The target is a response regulatory domain-containing protein from Sphingobacteriaceae: MNAQVKVLIADDNELMQTVMKALFSRLLHNPEIVVCANLKDTFSRLQQQSFDFLLLDINMPGGDSDPQSVQEILAIQPQLKICMFTGNDKNLLSHSYLEAGAIAFIQKDHKIPAALEDVLKSAFK

The starting binder is a nanobody, numbered sequentially along its chain: QVQLQESGGGLVQAGGSLRLSCAASGNIDDIFFMGWYRQAPGKEREFVAAIIGVEFTIYADSVKGRFTISRDNAKNTVYLQMNSLKPEDTAVYYCASFLYNYWGQGTQVTVSS

Structure prediction before any mutation:
Amino acid sequence: MNAQVKVLIADDNELMQTVMKALFSRLLHNPEIVVCANLKDTFSRLQQQSFDFLLLDINMPGGDSDPQSVQEILAIQPQLKICMFTGNDKNLLSHSYLEAGAIAFIQKDHKIPAALEDVLKSAFK
Amino acid sequence: QVQLQESGGGLVQAGGSLRLSCAASGNIDDIFFMGWYRQAPGKEREFVAAIIGVEFTIYADSVKGRFTISRDNAKNTVYLQMNSLKPEDTAVYYCASFLYNYWGQGTQVTVSS
């Protein structure tokens, strides 16, 4: 993909926001990166601007995302590539989010850099 | 719950070096996401460096090439080696576990001109 990739990060943890922005910037060529700290602001931003990739945390203040959230987001932007991002055990949760339309599920552990690289390689040529 | 204790701060002349240490206690698996932040008087806290997993490191542009973050798993300790220090590096330096947003109490670094 020759165009600038547009990334939305939905995560309320400011330390994680900083680290993931740096990781996306290392793995992608000159990405545009926007951060939202809750699900409400994430929906509002998706109605205002198109994105290529969403990293979506499950547990956020003001309301957790769930598989229905994935379906609702895709109703707004059907081409959006959604990757779930969680401290929870992905083996227990991943099926329902993937069935709802997410393309990947990343657990918040030491393997984040390799896992994100693999997801981005699969999602973007 | 993880407890974090910083040490190694102090007064140093510009061009000098310091090594900060962050000793962690508690569940060791939860500390693979460690980093350093700093806060100068009257300024907002800013990111300095992070280490994720075994060897993935990230640095703020202002410290690249001068600072090195590393981990000693046997001692459950993360280090920040600070070389070529500048007066602008003067701040309280905080160690943090950013998976759970735990913070240490901070250690003062003062770089005199």
């Amino acid at each position: 993909m020759n165009a600038q990739v547009k990334v939305l990060i939905a995560d309320d943890n400011e330390l994680m926001q900083t680290v993931m922005k740096a990781l996306f910037s290392r793995l992608l060529h000159n990405p545009e990166i926007v951060v939202c700290a809750n699900l409400k602001d994430t929906f509002s931003r998706l109605q205002q601007q198109s994105f290529d990739f969403l990293l979506l945390d499950i547990n956020m203040p003001g309301g957790d995302s769930d598989p229905q959230s994935v379906q609702e987001i895709l109703a707004i932007q059907p081409q959006l590539k959604i990757c779930m991002f969680t401290g929870n055990d992905k083996n227990l949760l991943s099926h329902s989010y993937l069935e709802a339309g997410a393309i990947a599920f990343i657990q918040k552990d030491h393997k984040i850099p390799a896992a994100l690289e693999d997801v981005l390689k699969s999602a973007f040529k | 719950q993880v407890q974090l204790q910083e040490s190694g701060g102090g007064l140093v002349q510009a061009g000098g070096s310091l090594r900060l240490s962050c000793a962690a206690s508690g569940n060791i698996d939860d500390i693979f996401f460690m980093g350093w932040y700093r806060q100068a008087p009257g300024k907002e806290r800013e990111f300095v460096a992070a280490i994720i997993g075994v060897e993935f490191t990230i640095y703020a542009d202002s410290v690249k090439g001068r600072f090195t973050i590393s981990r000693d798993n046997a001692k459950n300790t993360v280090y920040l080696q600070m070389n070529s220090l500048k007066p602008e590096d003067t701040a309280v330096y905080y160690c943090a576990s950013f998976l759970y947003n735990y913070w240490g109490q901070g250690t003062q670094v003062t770089v005199s001109s």

Every structure, contact and binding outcome described here was computed rather than measured, so whether any of these designs really binds is unknown.

The first variant makes three changes to the starting binder, which serves as the current lead: F56N and T57R in CDR2, and S97R in CDR3. For binding to the target, this combination is predicted to be harmful, and the lead stays as it was. F56 lies against the target's L23, R26 and P113. N56 hydrogen-bonds to R26 but leaves L23. T57 holds R26 through a backbone hydrogen bond, which R57 loses, while R97 finds no lasting partner. A likely reason is that a small polar side chain fills the greasy spot at L23 less well than an aromatic ring.

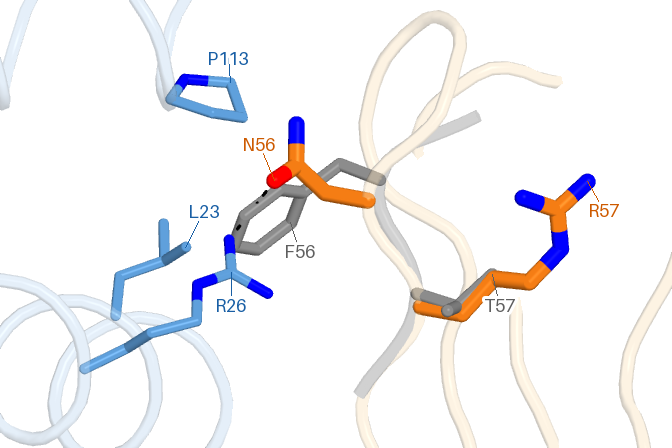
Close-up of F56N and T57R with the target's L23, R26 and P113; the old side chains are gray, the new ones orange and the target's residues blue. Throughout, dashed lines are the polar contacts of just the one model drawn; the description keeps to bonds found in a majority of the models.

The next variant changes three CDR2 residues of that same lead: I52F, G53L and I58V. Once they are introduced, the modelled interaction between binder and target weakens, and the lead is kept. I52 sits on the target's V19 and P113; F52 gives up V19 and turns to H110, I112 and P113. L53 gains H110, and V58 spreads over T18, V19 and A22. Elsewhere, F33 lets go of K108 and D109 in favor of V19, and F56 loses P113. Perhaps the new contacts don't repay the old ones, but the three changes can't be separated.

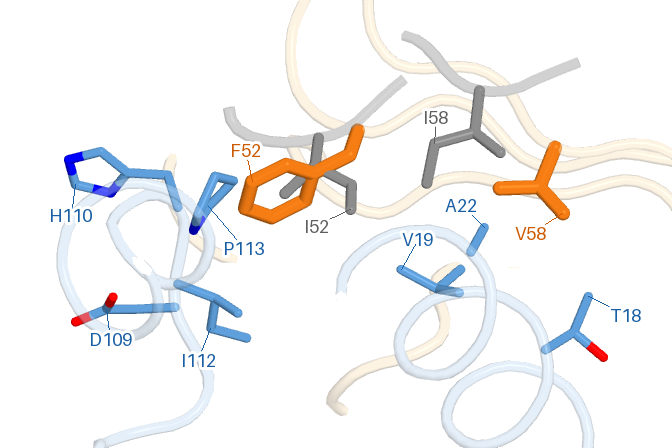
Close-up of I52F and I58V with the target's T18, V19, A22, D109, H110, I112 and P113.

It is through F32L in CDR1 and L99P in CDR3 that the lead is modified next, and its predicted affinity for the target holds about steady, so neither change is carried forward. L32 still covers the target's H110 and adds D109, whereas P99 gives up K108. F33 moves from K108 and D109 to L15 and V19. F98 loses its backbone hydrogen bond to N13, while the Y37 side chain gains one to the backbone of E14. Gains and losses plausibly cancel.

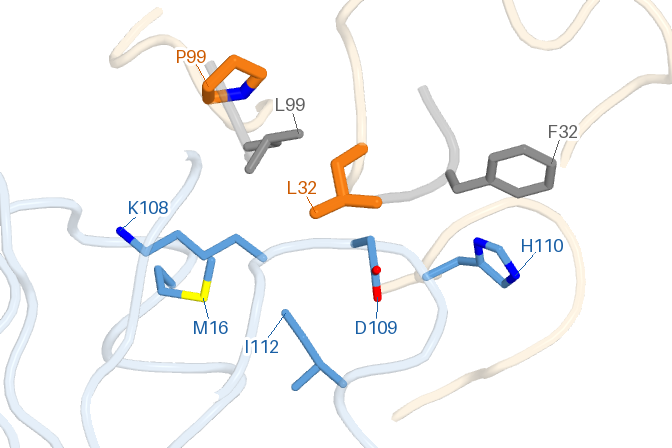
Close-up of F32L and L99P with the target's M16, K108, D109, H110 and I112.

Another variant of the starting binder, still the current lead, carries F56L and T57W in CDR2 with S97W in CDR3. For binding to the target, the set is predicted to be harmful, and it is set aside. L56 keeps R26 but loses the target's L23 and P113. W57 gives up the backbone hydrogen bond to R26, and W97 reaches nothing steadily. Leucine is greasy but smaller than phenylalanine and has no ring, which may be why it covers less here.

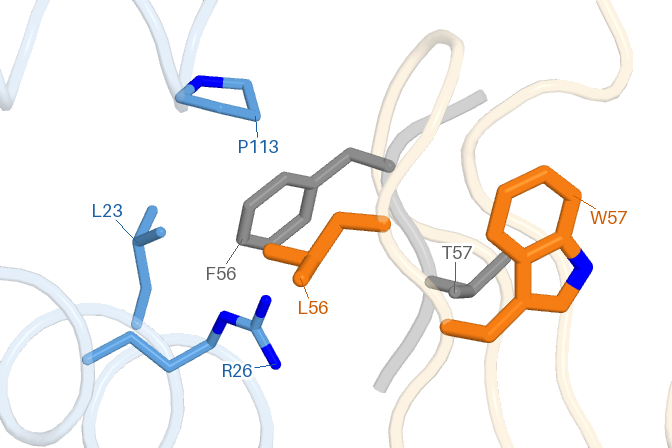
Close-up of F56L and T57W with the target's L23, R26 and P113.

The following variant combines I52F in CDR2 with F98V and N101Q in CDR3. Once these are introduced, the interaction between binder and target is predicted to strengthen, and all three pass into the new current lead. F52 now keeps the target's V19 and P113 and adds I112. V98 retains its backbone hydrogen bond to N13 and its hold on L15 and V19, and adds M16. Q101 settles on N13 and L15, which N101 only grazed; its longer side chain probably helps it reach. F33 loses K108, and how much each change contributes is unknown.

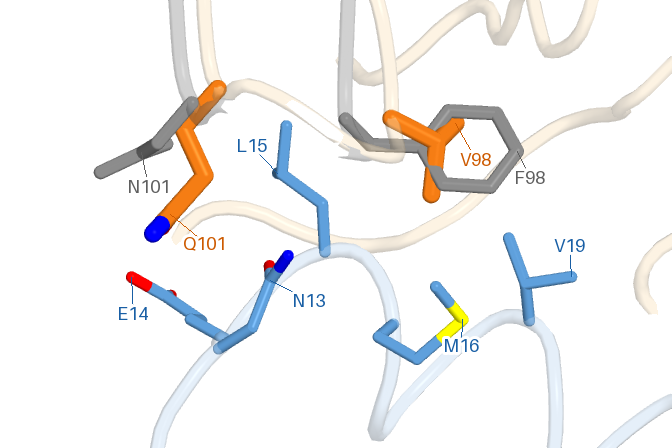
Close-up of F98V and N101Q with the target's N13, E14, L15, M16 and V19.

It is through F52D and T57Y in CDR2 and Q101R in CDR3 that the lead is modified next, and its predicted affinity for the target falls; the lead is unchanged. F52 covers the target's V19, I112 and P113, but D52 only grazes H110 and P113. Y57 preserves the backbone hydrogen bond to R26. R101 gains a salt bridge to D12, yet lets go of L15. A charged aspartate is probably a poor replacement for a ring on a largely hydrophobic surface, and the new salt bridge doesn't rescue the set.

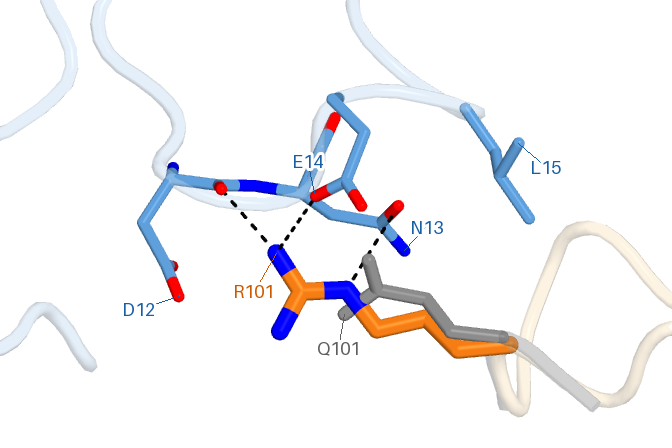
Close-up of Q101R with the target's D12, N13, E14 and L15.

Next come F33Y in CDR1 and G53D and F56L in CDR2. For binding to the target, this variant is predicted to be harmful, and the lead stands. F33 rests on the target's I112. Y33 makes far more contacts, with side-chain hydrogen bonds to the backbone of D109, H110, K111 and I112. L56, however, loses L23, D53 loses a faint touch on H110, and F47 and A50 both leave V19. The added polar contacts at position 33 may cost hydrophobic cover elsewhere.

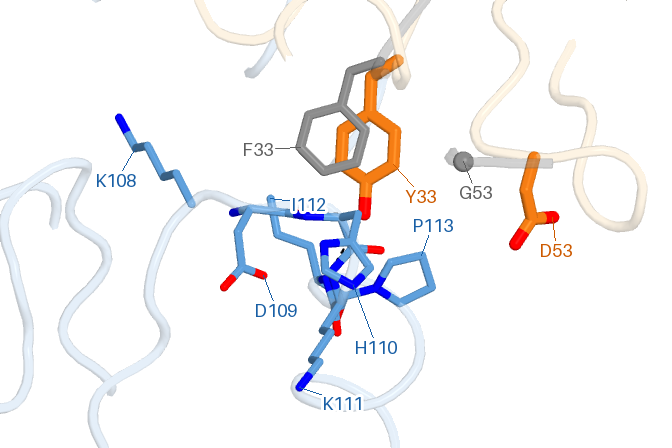
Close-up of F33Y and G53D with the target's K108, D109, H110, K111, I112 and P113.

F33Y returns in another variant of the lead, now with F56E and Y59T in CDR2. Once the three are introduced, the modelled interaction between binder and target weakens, and none is kept. Y33 again hydrogen-bonds to the target's backbone, at D109 and H110. E56 forms a salt bridge with R26 but abandons its packing on L23 and P113. Position 59 has no steady contact before or after. One ionic pair probably doesn't make up for the buried ring that F56 supplied.

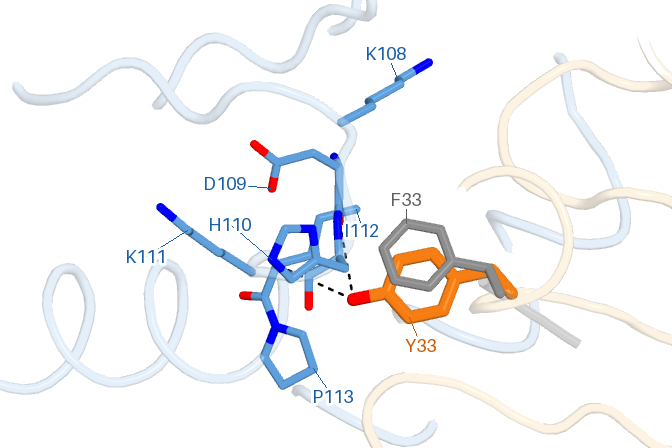
Close-up of F33Y with the target's K108, D109, H110, K111, I112 and P113.

It is through F32L in CDR1 and V98I in CDR3 that the lead is modified next, and its predicted affinity for the target rises; both changes are carried forward. L32 rests on the target's H110, which F32 only grazed. I98 keeps exactly the partners of V98: the backbone hydrogen bond to N13 and the packing on L15, M16 and V19. Isoleucine is slightly bulkier than valine and may fill that hydrophobic spot better, but the contacts alone explain little.

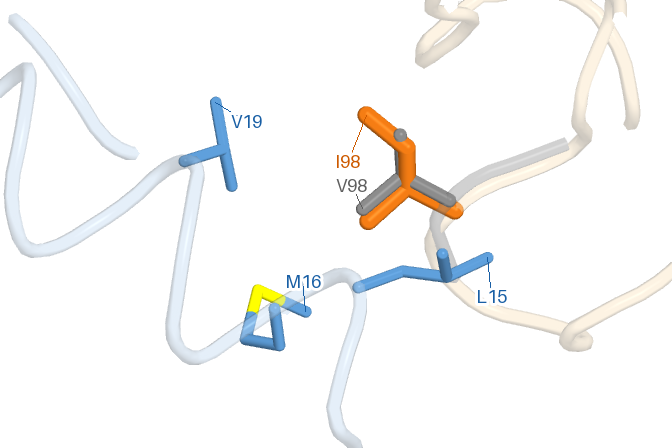
Close-up of V98I with the target's L15, M16 and V19.

On this new lead, a variant brings G53L and I58L in CDR2 together with I98V in CDR3. For binding to the target, the combination is predicted to be harmful, and the lead is retained. L53 gains the target's H110, L58 keeps A22, L23 and R26, and V98 keeps all the partners of I98. F52 loses I112, while L99 picks up D109. These small shifts don't clearly explain the drop, though valine's smaller size could contribute.

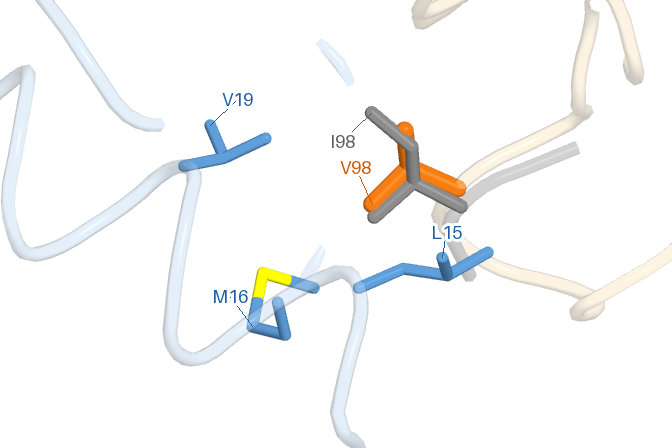
Close-up of I98V with the target's L15, M16 and V19.

Another variant carries L32R and F33L in CDR1 and F56L in CDR2. Once they are introduced, the interaction between binder and target is predicted to weaken, and the lead remains. R32 gains a hydrogen bond to the target's H110. L33 keeps only M16, where F33 also covered V19 and I112, and L56 keeps only P113, giving up L23 and R26. Two aromatic rings are lost at once, and the smaller leucines probably leave hydrophobic surface uncovered.

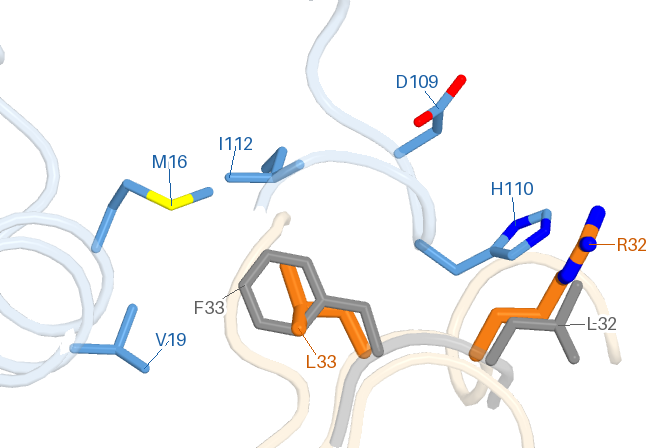
Close-up of F33L and L32R with the target's M16, V19, D109, H110 and I112.

It is through F52Y and F56D in CDR2 and L99P in CDR3 that the lead is modified next, and its predicted affinity for the target falls sharply; the lead is kept. The whole binder shifts on the target. Y52 gains L23 and a hydrogen bond to R26 but leaves H110 and I112. D56 trades its packing for a salt bridge with R26, and P99 exchanges K108 for a backbone hydrogen bond to N13. F47 loses V19 and A22, and T57 loses its bond to R26. Polar groups replacing greasy contacts are a plausible cause.

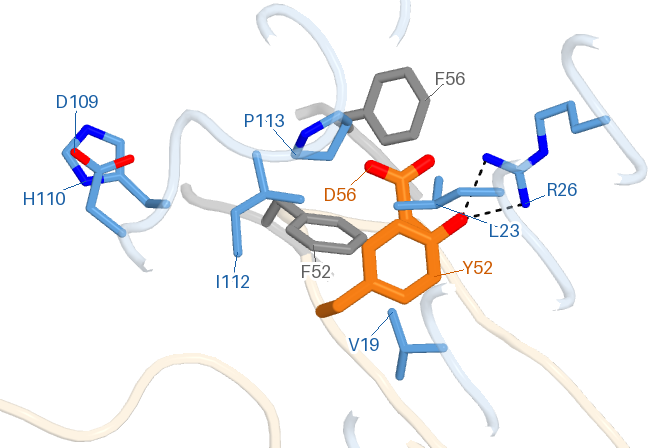
Close-up of F52Y and F56D with the target's V19, L23, R26, D109, H110, I112 and P113.

Two CDR3 changes follow, I98L and Q101S. For binding to the target, the pair is predicted to be strongly harmful, and the lead doesn't move. L98 keeps the target's L15 and V19 but loses M16 and the backbone hydrogen bond to N13. S101 hydrogen-bonds to N13 where Q101 packed against it. Farther off, F33 leaves V19, Y37 loses its hydrogen bond to T18, and F47 leaves A22. The lost backbone bond may matter, though the effect can't be assigned to one change.

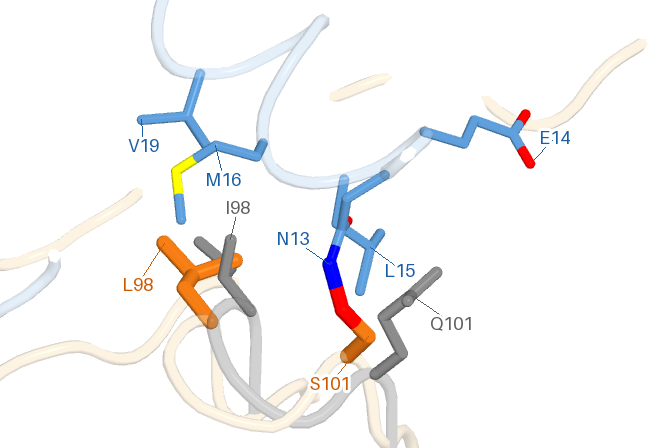
Close-up of I98L and Q101S with the target's N13, E14, L15, M16 and V19.

The next variant joins F33I in CDR1 with V54T and E55G in CDR2. Once they are introduced, the modelled interaction between binder and target strengthens, and all three enter the current lead. I33 only grazes the target's M16, D109 and I112, a loss compared with F33. T54 now rests on H110, which V54 did not steadily reach, and Y37 adds packing on T18. Position 55 touches nothing steadily in either form. The contact at T54 may help, but the contacts don't fully account for the gain.

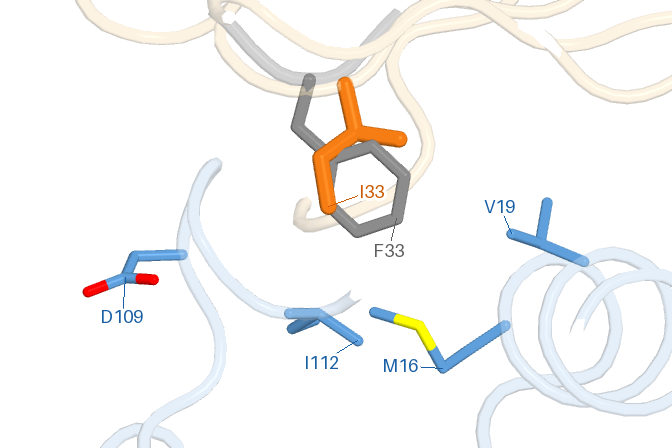
Close-up of F33I with the target's M16, V19, D109 and I112.

It is through L32S in CDR1, T57A in CDR2 and L99W in CDR3 that this lead is modified next, and its predicted affinity for the target falls sharply; nothing is carried forward. S32 gains the target's D109 and H110. A57 loses the backbone hydrogen bond to R26. L99 sits on M16 and K108 with a backbone hydrogen bond to N13; W99 keeps K108, adds G87 and loses the rest. Tryptophan's bulk probably doesn't fit where leucine did.

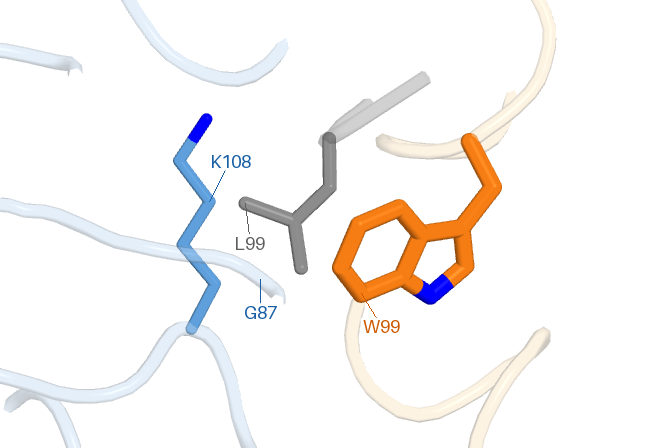
Close-up of L99W with the target's G87 and K108, the old binder laid onto the new pose.

Two CDR2 changes come next, F52L and T54I. For binding to the target, the pair is predicted to be strongly harmful, and the lead holds its place. L52 keeps the target's V19, I112 and P113 but loses H110, and I54 also leaves H110. I33 gains D109, while F47 leaves A22. Both positions thus give up the same histidine, plausibly because leucine lacks the ring and isoleucine lacks threonine's polar group.

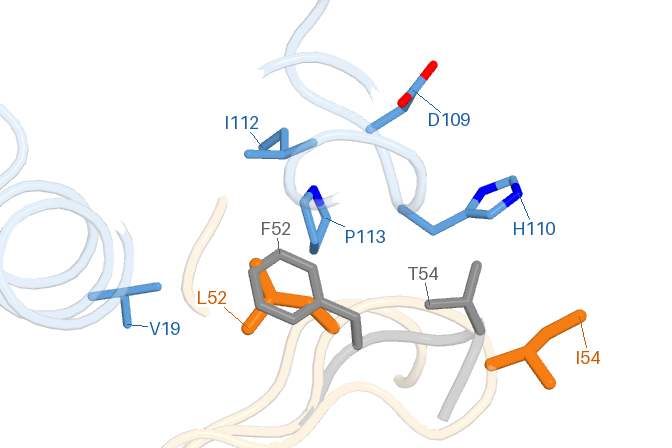
Close-up of F52L and T54I with the target's V19, D109, H110, I112 and P113.

Another variant of the lead has L32F in CDR1, T57K in CDR2 and L99V in CDR3. Once they are introduced, the interaction between binder and target is predicted to weaken, and the lead is unchanged. F32 gains the target's D109. K57 loses the backbone hydrogen bond to R26, and V99 only grazes N13 and M16, without K108. Valine is shorter than leucine, which may explain its thinner cover.

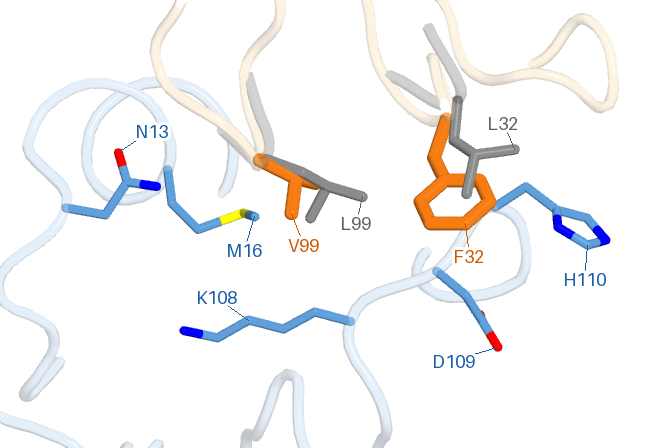
Close-up of L99V and L32F with the target's N13, M16, K108, D109 and H110.

It is through G53A in CDR2 and I98V in CDR3 that the lead is modified next, and its predicted affinity for the target falls sharply; the lead stays. V98 keeps the backbone hydrogen bond to N13 and the packing on L15 and M16 but loses the target's V19. A53 loses a faint touch on H110. Y37 leaves T18, F47 leaves A22 and F52 leaves H110, while L32 gains K108 and D109. The side chains change little in size, so the scale of the drop isn't well explained.

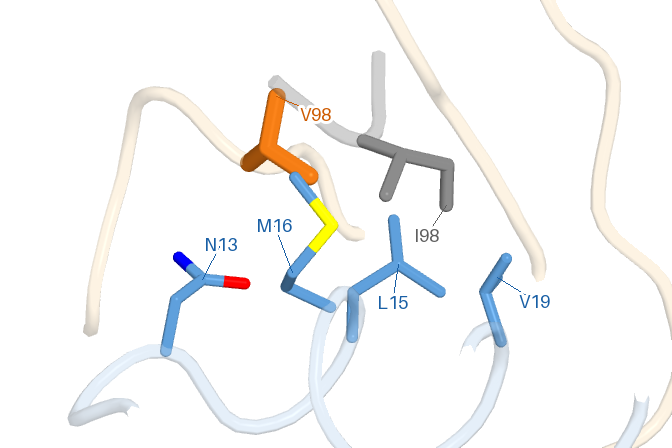
Close-up of I98V with the target's N13, L15, M16 and V19.

The last variant makes L32V in CDR1, F52S in CDR2 and L99I in CDR3. For binding to the target, the set is predicted to be strongly harmful, and the lead is kept. V32 gains the target's D109 and H110. S52 merely grazes H110, losing V19, I112 and P113. I99 holds K108 and adds D109 but gives up M16 and the backbone hydrogen bond to N13. Small, polar serine is probably a poor substitute for the phenylalanine ring.

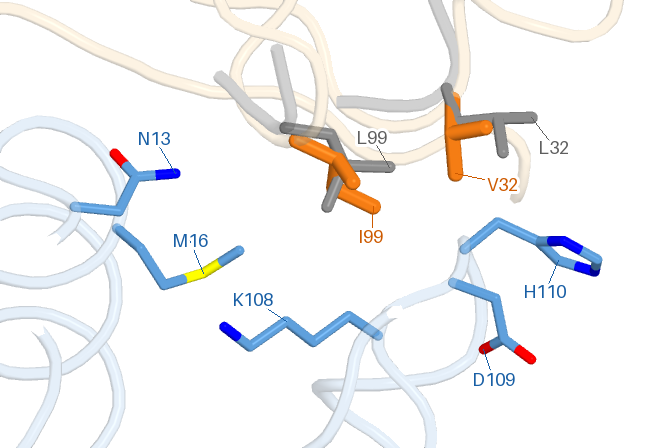
Close-up of L99I and L32V with the target's N13, M16, K108, D109 and H110.

The overall best is therefore the lead that took on F33I, V54T and E55G, on top of I52F, N101Q, F32L and isoleucine at position 98. It is predicted to bind far better than the starting binder: QVQLQESGGGLVQAGGSLRLSCAASGNIDDILIMGWYRQAPGKEREFVAAIFGTGFTIYADSVKGRFTISRDNAKNTVYLQMNSLKPEDTAVYYCASILYQYWGQGTQVTVSS

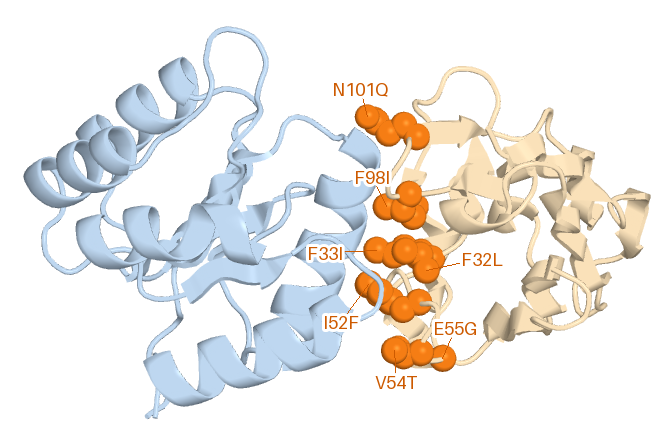
The whole final complex, target pale blue and binder pale orange, with the side chains that differ from the start as orange spheres.

What the predictions favor is a mostly hydrophobic CDR2 and CDR3 surface, anchored by backbone hydrogen bonds. Nearly every change was tested in company, so these are leanings, not proofs.

Position 52 favors phenylalanine, over the target's V19, H110, I112 and P113; aspartate, tyrosine, leucine and serine all appear in weaker variants. Position 56 also favors phenylalanine, against L23, R26 and P113. Leucine covers less there, and acidic residues win a salt bridge to R26 without a predicted net benefit. T57 is best left alone: arginine, tryptophan, alanine and lysine all lose its backbone bond to R26, and tyrosine keeps the bond but still sits in a weaker variant.

In CDR3, position 98 wants a medium-sized greasy side chain, with isoleucine favored over valine and leucine, beside L15, M16 and V19. L99 suits M16 and K108 better than tryptophan, valine or isoleucine do; proline looks neutral in one setting and poor in another. Q101 seems long enough to cover N13 and L15, with serine and arginine less favored.

Around H110, threonine at position 54 makes a contact that valine and isoleucine don't. G53 is best kept, since leucine, aspartate and alanine all accompany losses. In CDR1, leucine at 32 and isoleucine at 33 belong to the best design, though their contacts are slight. Tyrosine at 33 is a caution: it gains many hydrogen bonds, yet both variants carrying it are predicted to be weaker. Above all, avoid trading hydrophobic cover for an isolated polar or charged contact.